The target is a DUF753 domain-containing protein from Bdelloidea, possibly a single domain of it, with this sequence: MCLASASAGWCYQCDSRNPRCGMQIDQTIGIDKTPCNGQCYTYLRKNILYRGCSWEHGFMTAQTTFTAVYEKDGLWLFCDTPLCNSNAAPIMDEILLSILNNP

The starting design is an 84-residue minibinder: DKSSKSFFAKFERKNLKKLKKRLKKLKKGKGSKKAVKELIKDMKDYIAALEKAEKKSDDDKIRAEVNENYIKFLRAIFKIAKNQ

Folding the sequences together gives this model.
């Protein structure tokens, strides 16, 4: 049986110290992309939002897309289509859902 | 727009204060989960409007300010979520 790995193909690779790499990428001039055989991620840690390829950080097993993962002192979201990590709004949604479910 | 930025910061502080207050009431058995849900919807609607305005401006200085405030907001609600 051939196991299809979740492969995005390409991901945005940047962080929020670049103004164009904020909560939503809409201007791509100056935004790097990386080939990715894994999933794309958005990752909130401290005061910085990061974007990249999941394999860079040892997430070799496919994660449920757009479901929060709490690892390495931050919140991760994953997706598996090309350049899918353009919008980090789902991070807010996951945090707010957590607040509602654990009052 | 400068008035938009000022309003943005005030709106965030006000809504975070309301959220904490409503969660405190809920924890004491005096509030409602519905009131928390309604506030969360209002905050999400505000953020959607902010994103739309940022996109329309297409200005890196505006992007940087919006990003800073949005990330502060995310940190604040994440801290609230962790403290439950």
């Amino acid at each position: 049986m051939c196991l299809a790995s979740a492969s995005a193909g390409w991901c945005y690779q940047c962080d929020s110290r670049n103004p164009r790499c904020g909560m939503q990428i809409d201007q791509t001039i100056g935004i790097d992309k990386t080939p990715c055989n894994g999933q794309c991620y958005t990752y909130l840690r401290k005061n910085i939002l990061y974007r990249g390829c999941s394999w860079e950080h040892g997430f070799m097993t496919a994660q449920t897309t757009f479901t929060a993962v709490y690892e390495k002192d931050g919140l991760w979201l994953f997706c598996d289509t090309p350049l899918c990590n353009s919008n980090a709004a789902p991070i807010m949604d996951e945090i707010l859902l957590s607040i509602l479910n654990n009052p | 727009d400068k008035s938009s930025k000022s309003f943005f910061a005030k709106f965030e502080r006000k809504n975070l204060k309301k959220l904490k207050k409503r969660l405190k009431k809920l924890k004491k058995g005096k509030g409602s989960k519905k009131a928390v849900k309604e506030l969360i919807k209002d905050m999400k609607d505000y953020i959607a409007a902010l994103e739309k305005a940022e996109k329309k401006s297409d200005d890196d200085k505006i992007r940087a300010e919006v990003n800073e405030n949005y990330i502060k907001f995310l940190r604040a609600i994440f801290k609230i979520a962790k403290n439950q």

The site has a nonpolar helical face (target Met92, Ile95, Leu96, Ile99, Leu100), neighbouring strands, and a more polar loop running through target Pro19, Arg20, Met23 and Asp26. The starting binder covers it mainly with helices 2 and 3. Every structure and binding outcome here is computed, not measured.

Q: Is Leu23Phe+Asp60Val+Phe78Leu+Gln84His predicted to bind worse than the starting design?

A: Yes, far worse. Binder Val60 loses aspartate's salt bridge to target Arg20, and His84 loses glutamine's hydrogen bonds to the target backbone at Ile99 and Asn102. Binder Leu78 trades target Tyr70 for Leu75, while Phe23 still meets target Ile99. The polar losses are plausible causes. The start remains the working design.

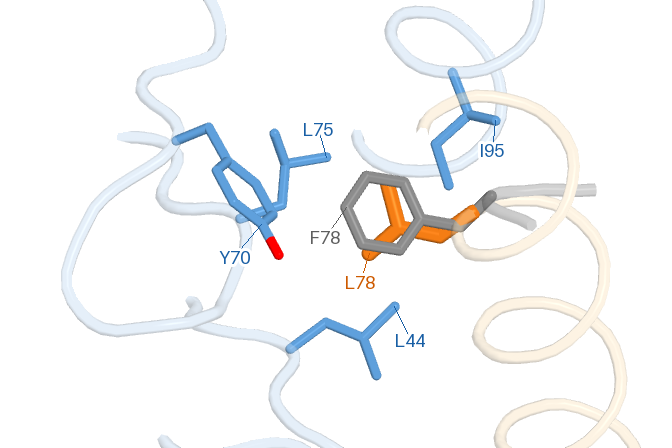
Phe78Leu, with the old side chain gray, the new one orange, and target Leu44, Tyr70, Leu75 and Ile95 blue. Here and below, any dashes link polar atoms that lie close in one sampled model; the text goes by what most predictions agree on, which may be fewer bonds.

Q: Might Glu54Leu be expected to bind more poorly?

A: Yes, poorer binding is expected. Neither side chain holds a steady contact from this helix 2 position, yet the binder shifts, and its Ala81 leaves target Ile99. The contacts do not explain why.

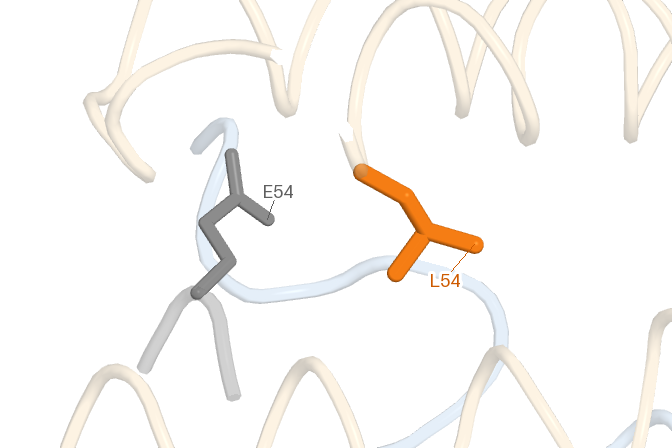
Glu54Leu, with the old binder laid onto the new pose and no target residue near enough to draw.

Q: Would swapping the working design for Met43Arg+Asp58Ser+Asn67Ser+Gln84Glu improve predicted binding?

A: No, a large setback. The binder moves, and its positions 43 and 58 lose their marginal contacts. Binder Ser67 hydrogen-bonds to the target backbone at Met23 instead of Pro19, and Glu84 lets go of the target's C-terminal end. No single mutation can be blamed.

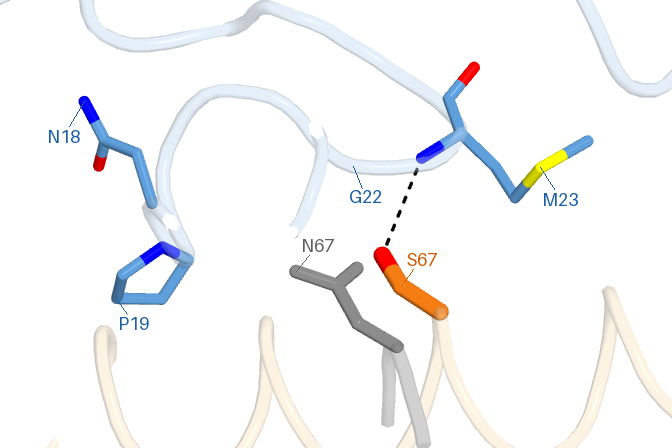
Asn67Ser beside target Pro19, Gly22 and Met23.

Q: Is predicted binding diminished in Asp60Lys+Arg63Lys+Ile77Leu+Ala81Lys?

A: Yes, greatly. Reversing the charge at binder position 60 removes the salt bridge to target Arg20, a likely cost. In the shifted pose, binder Lys63 still pairs with target Asp26, Leu77 adds target Met92, and Lys81 trades packing against target Ile99 for a hydrogen bond to Ser98.

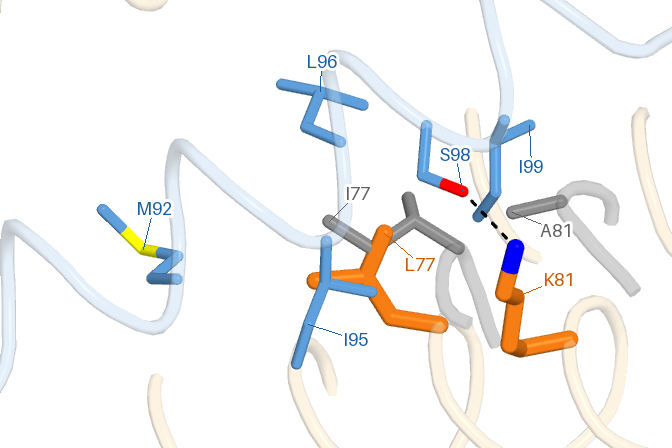
Ile77Leu+Ala81Lys along target Met92, Ile95, Leu96, Ser98 and Ile99.

Q: Is Ile40Met+Arg75Met+Phe78Val+Gln84Met predicted to bind worse than the working design?

A: Yes, worse. Binder Met40 keeps target Leu96, but Met75 lacks arginine's hydrogen bond to target Asn47. The smaller binder Val78 loses target Tyr70, and Met84 disengages. New nonpolar contacts apparently do not repay these losses.

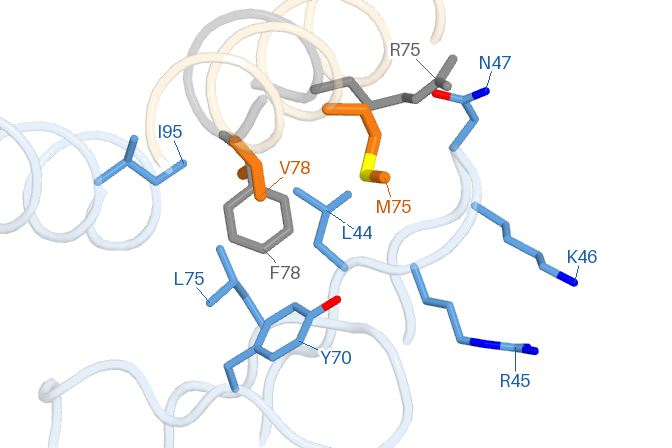
Arg75Met+Phe78Val among target Leu44, Asn47, Tyr70, Leu75 and Ile95.

Q: Might Lys44Arg+Arg63Ile+Ile80Leu+Ala81Lys be expected to bind more poorly?

A: Yes, much poorer binding is expected. The variant cannot be placed reliably, so its contacts are unknown. Isoleucine cannot reproduce binder Arg63's salt bridge to target Asp26, and Lys81 puts a charge where alanine met target Ile99; either might contribute.

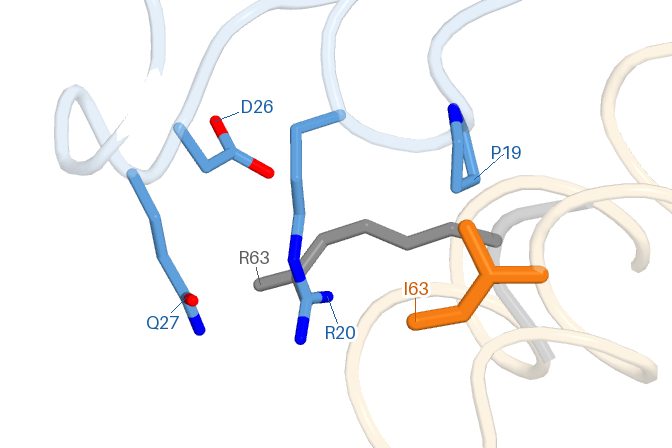
Arg63Ile with target Pro19, Arg20, Asp26 and Gln27.

Q: Would adopting Ile47Phe+Asp60Leu+Asn67Leu+Gln84Tyr improve predicted binding?

A: No, a large setback, again without a trustworthy model of the complex. The step replaces three binder side chains that made a salt bridge or backbone hydrogen bonds, and enlarges the one facing target Met92. Their separate effects are unknown.

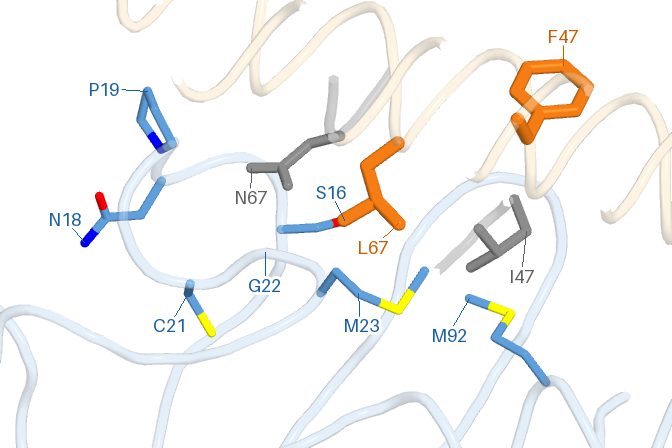
Ile47Phe+Asn67Leu with target Pro19, Gly22, Met23 and Met92.

Q: Is predicted binding diminished in Arg22Met+Tyr70Phe+Leu74Ser+Ile77Leu?

A: No; it is enhanced, and this becomes the working design. The binder resettles, and its Met22 reaches target Asp93, Leu96, Leu97 and Leu100, where arginine had no lasting contact. Binder Tyr70 met only target Met23; without the hydroxyl, Phe70 also meets target Leu49, Ala88, Ala89 and Met92. Binder Leu77 adds target Met92 and Ile99, while the smaller Ser74 retains only target Met92. Better nonpolar packing probably explains the gain, but credit belongs to the set.

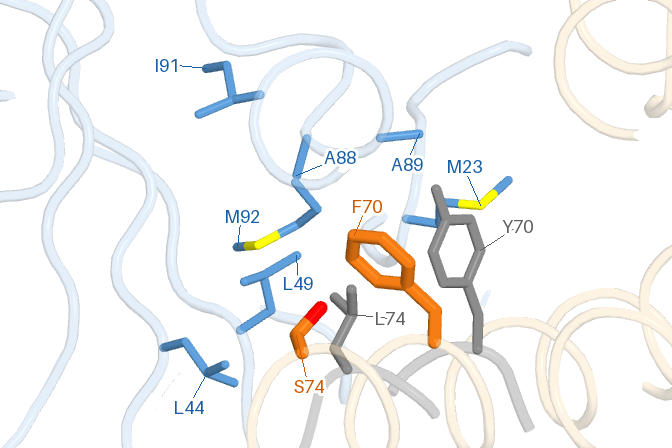
Tyr70Phe+Leu74Ser among target Met23, Leu44, Leu49, Ala88, Ala89 and Met92.

Q: Is Ser74Asn predicted to bind worse than this new working design?

A: Yes, far worse. Binder Asn74 keeps target Met92 and adds Leu44, but this presumably buries an amide among side chains that cannot satisfy its hydrogen bonds. Binder Met43 also comes off target Leu96. Touching more of the target need not help.

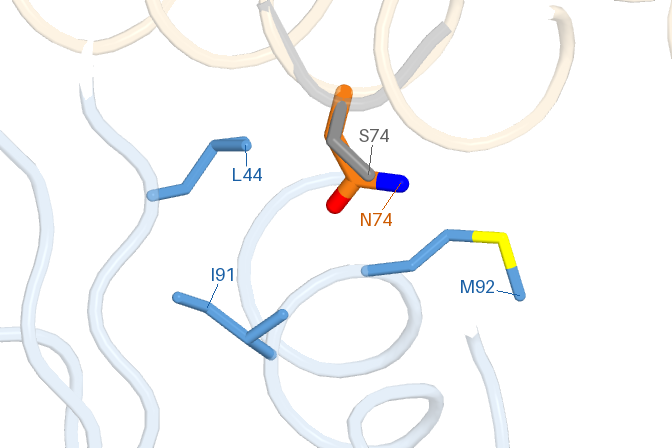
Ser74Asn beside target Leu44, Ile91 and Met92.

Q: Might Arg63Lys alone be expected to bind more poorly?

A: No; it should bind better, and it is carried forward. Binder Lys63 still rests against target Pro19 and Arg20. It gives up the salt bridge to target Asp26 but no longer holds a positive charge close to Arg20, which may relieve repulsion. The pose also changes: binder Leu23 and Ile40 gain packing on the target helix as binder Met22 loses some. This same mutation appeared in an unsuccessful combination earlier, so a group's result need not apply to each member.

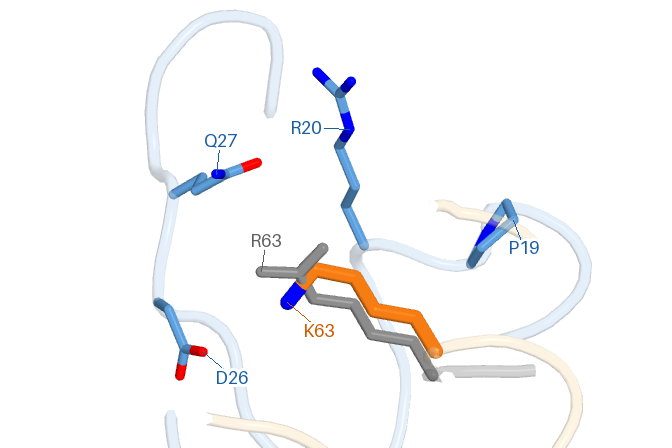
Arg63Lys with target Pro19, Arg20, Asp26 and Gln27.

Q: Would moving to Met43Asn+Ile47Val+Lys55Asn+Gln84Asn improve predicted binding?

A: No, a setback. None of the new, shorter side chains stays in contact. Binder position 43 loses target Leu96, position 47 loses target Met92, and position 84 loses its hydrogen bond to the target's Asn102 backbone. Reach may matter, although the whole binder also shifts.

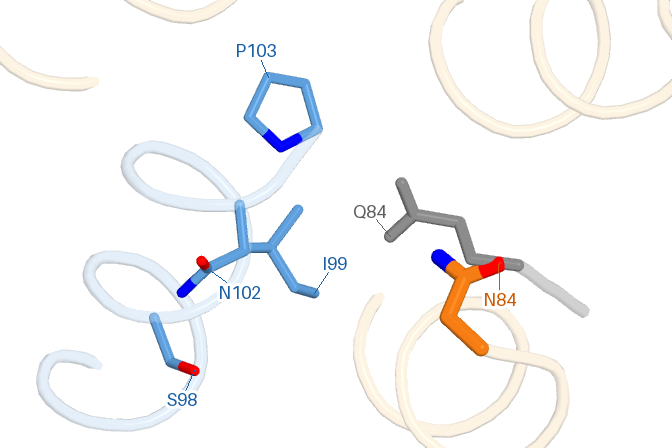
Gln84Asn with target Ser98, Ile99, Asn102 and Pro103.

Q: Is predicted binding diminished in Gly29Ser?

A: Yes, diminished. This binder loop position sits off the interface before and after, yet binder Leu23 and Ile40 lose target Ile99 as the pose moves. Glycine may permit a turn that serine disfavors; direct contacts offer no explanation.

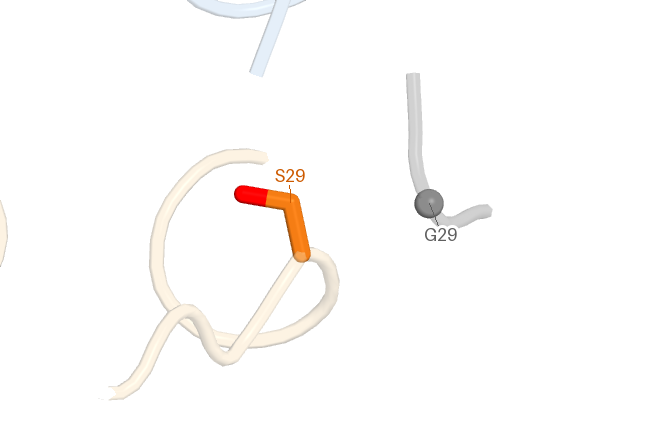
Gly29Ser, with the old binder overlaid on the new pose and no target residue within drawing range.

Q: Is Phe78Met predicted to bind worse than the working design?

A: No, they're comparable, and Phe78 stays. The binder's ring touches target Tyr70, Leu75 and Ile95, whereas methionine keeps only Leu75. The position seems to tolerate another large nonpolar side chain.

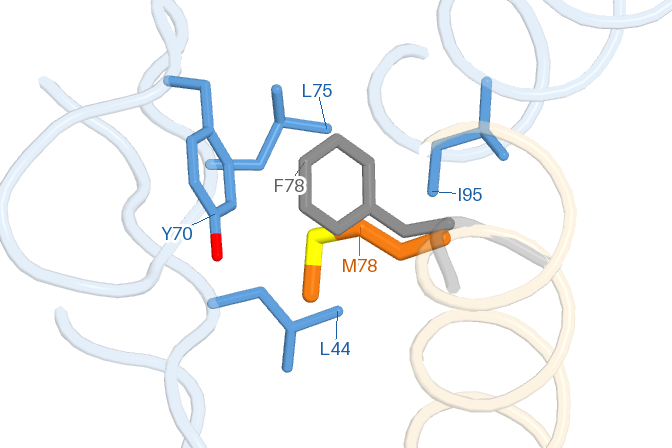
Phe78Met among target Leu44, Tyr70, Leu75 and Ile95.

Q: Might Glu51Gln+Lys63Tyr+Ile71Met+Gln84Ser be expected to bind more poorly?

A: Yes, far poorer binding is expected. Binder Gln51 loses target Ala89, Tyr63 loses target Arg20, Met71 trades target Asn47 for Ile48, and Ser84 loses target Ile99. Binder Glu54's hydrogen bond to target Gln24 also disappears. All four new residues still touch the target, and no single cause stands out.

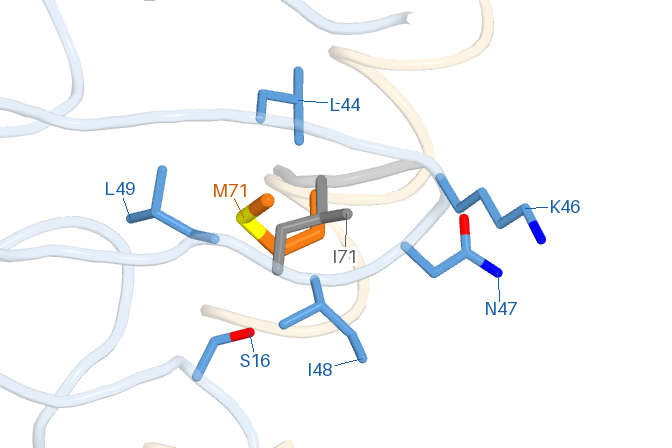
Ile71Met beside target Leu44, Asn47, Ile48 and Leu49.

Q: Would swapping the working design for Met43Trp improve predicted binding?

A: No, a large setback. Binder Met43 lies against target Leu96, but tryptophan finds no stable contact, and the displaced binder loses packing through its Leu23 and Ile40. The rigid ring is probably too bulky for the previous arrangement.

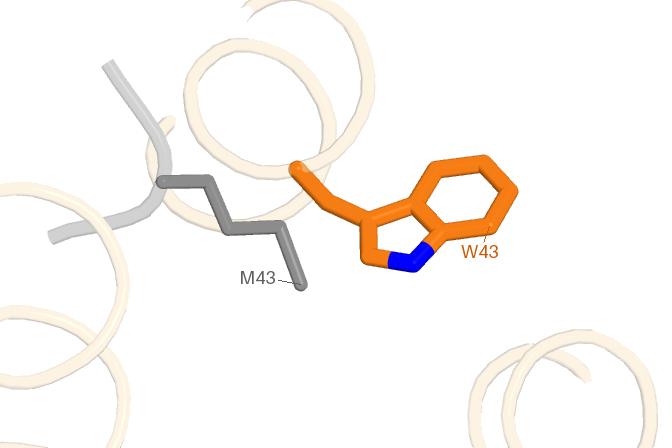
Met43Trp, with the old binder superimposed on the new pose and no target residue close enough to show.

Q: Is predicted binding diminished in Ile40Trp+Ile47Gln+Glu54Thr+Gln84Ser?

A: Yes, greatly. Binder Trp40 loses target Ile99 and Leu100, Thr54 loses the hydrogen bond to target Gln24, and Ser84 only grazes target Asn102. Binder Gln47 gains hydrogen bonds to target Asp93 and the Ala89 backbone, apparently not enough to compensate.

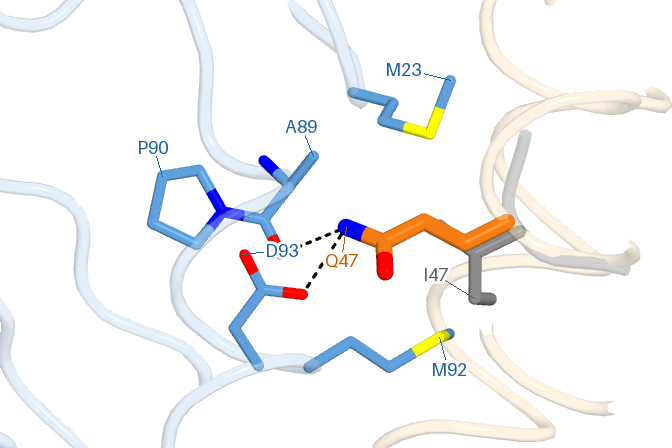
Ile47Gln with target Met23, Ala89, Met92 and Asp93.

Q: Is Phe73Arg predicted to bind worse than the working design?

A: Yes, worse. Binder Phe73 presses against target Met92, while arginine merely brushes target Met23 and Met92. Binder Glu51 and Glu54 also lose hydrogen bonds to target Gln24. A charged group likely suits this methionine patch poorly.

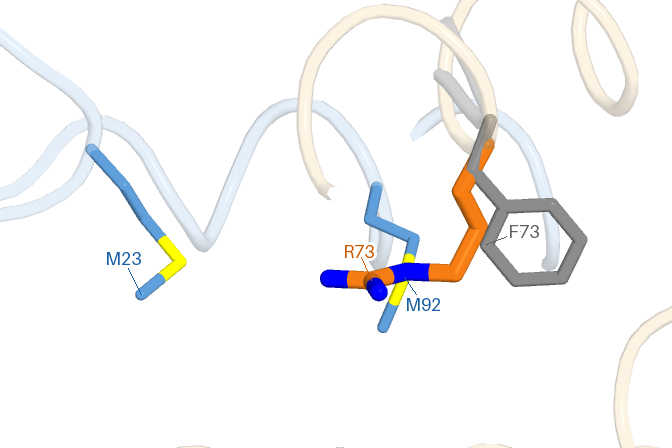
Phe73Arg beside target Met23 and Met92.

Q: Might Ile40Trp+Glu51Phe+Asp58Thr+Asn67Phe be expected to bind more poorly?

A: Yes, poorer binding is expected. Binder Phe51 adds target Ala88, and Phe67 adds target Ser16 and Leu49, but asparagine's hydrogen bonds to the target backbone at Pro19 and Met23 are gone. Binder Thr58 loses the bond to target Gln27, and Trp40 loses target Ile99. Aromatic packing seems a poor substitute for these contacts.

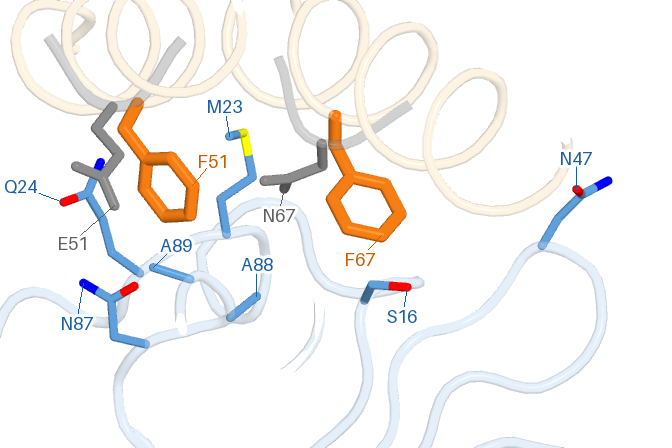
Glu51Phe+Asn67Phe with target Ser16, Met23, Gln24, Ala88 and Ala89.

The best design overall, predicted to bind better than the start, carries Arg22Met+Arg63Lys+Tyr70Phe+Leu74Ser+Ile77Leu: DKSSKSFFAKFERKNLKKLKKMLKKLKKGKGSKKAVKELIKDMKDYIAALEKAEKKSDDDKIKAEVNENFIKFSRALFKIAKNQ

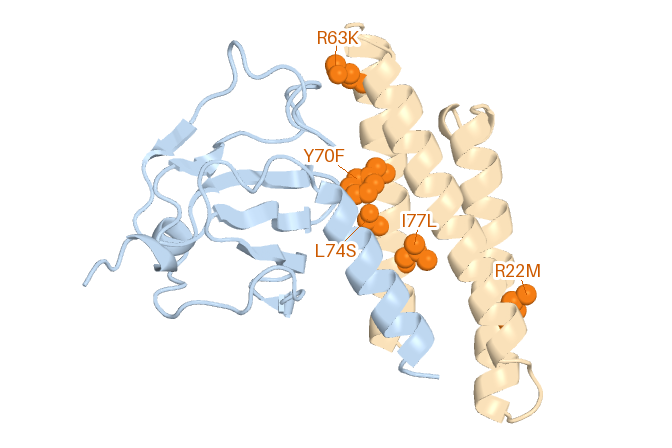
The final complex, with the target pale blue, the binder pale orange and side chains that differ from the start as orange spheres.

The predictions favor a nonpolar centre with polar contacts at its edges. Binder Ile40, Met43, Ile47, Phe73 and Leu77 cover the target helix from Met92 to Leu100, and binder Phe70 sits among target Met23, Ala88, Ala89 and Met92. Binder position 78 accepts phenylalanine or methionine. Beside target Arg20, lysine is favored over arginine at binder position 63. Binder Asp60's salt bridge and the hydrogen bonds from binder Asn67 and Gln84 to the target backbone look worth keeping, though these residues change only in combinations.

On the binder, the predictions disfavor tryptophan's bulk at 43, arginine's charge at 73 and asparagine's amide at 74. They also favor retaining Gly29 and Glu54, where mutations move the whole binder even when neither the old nor the new residue steadily touches the target.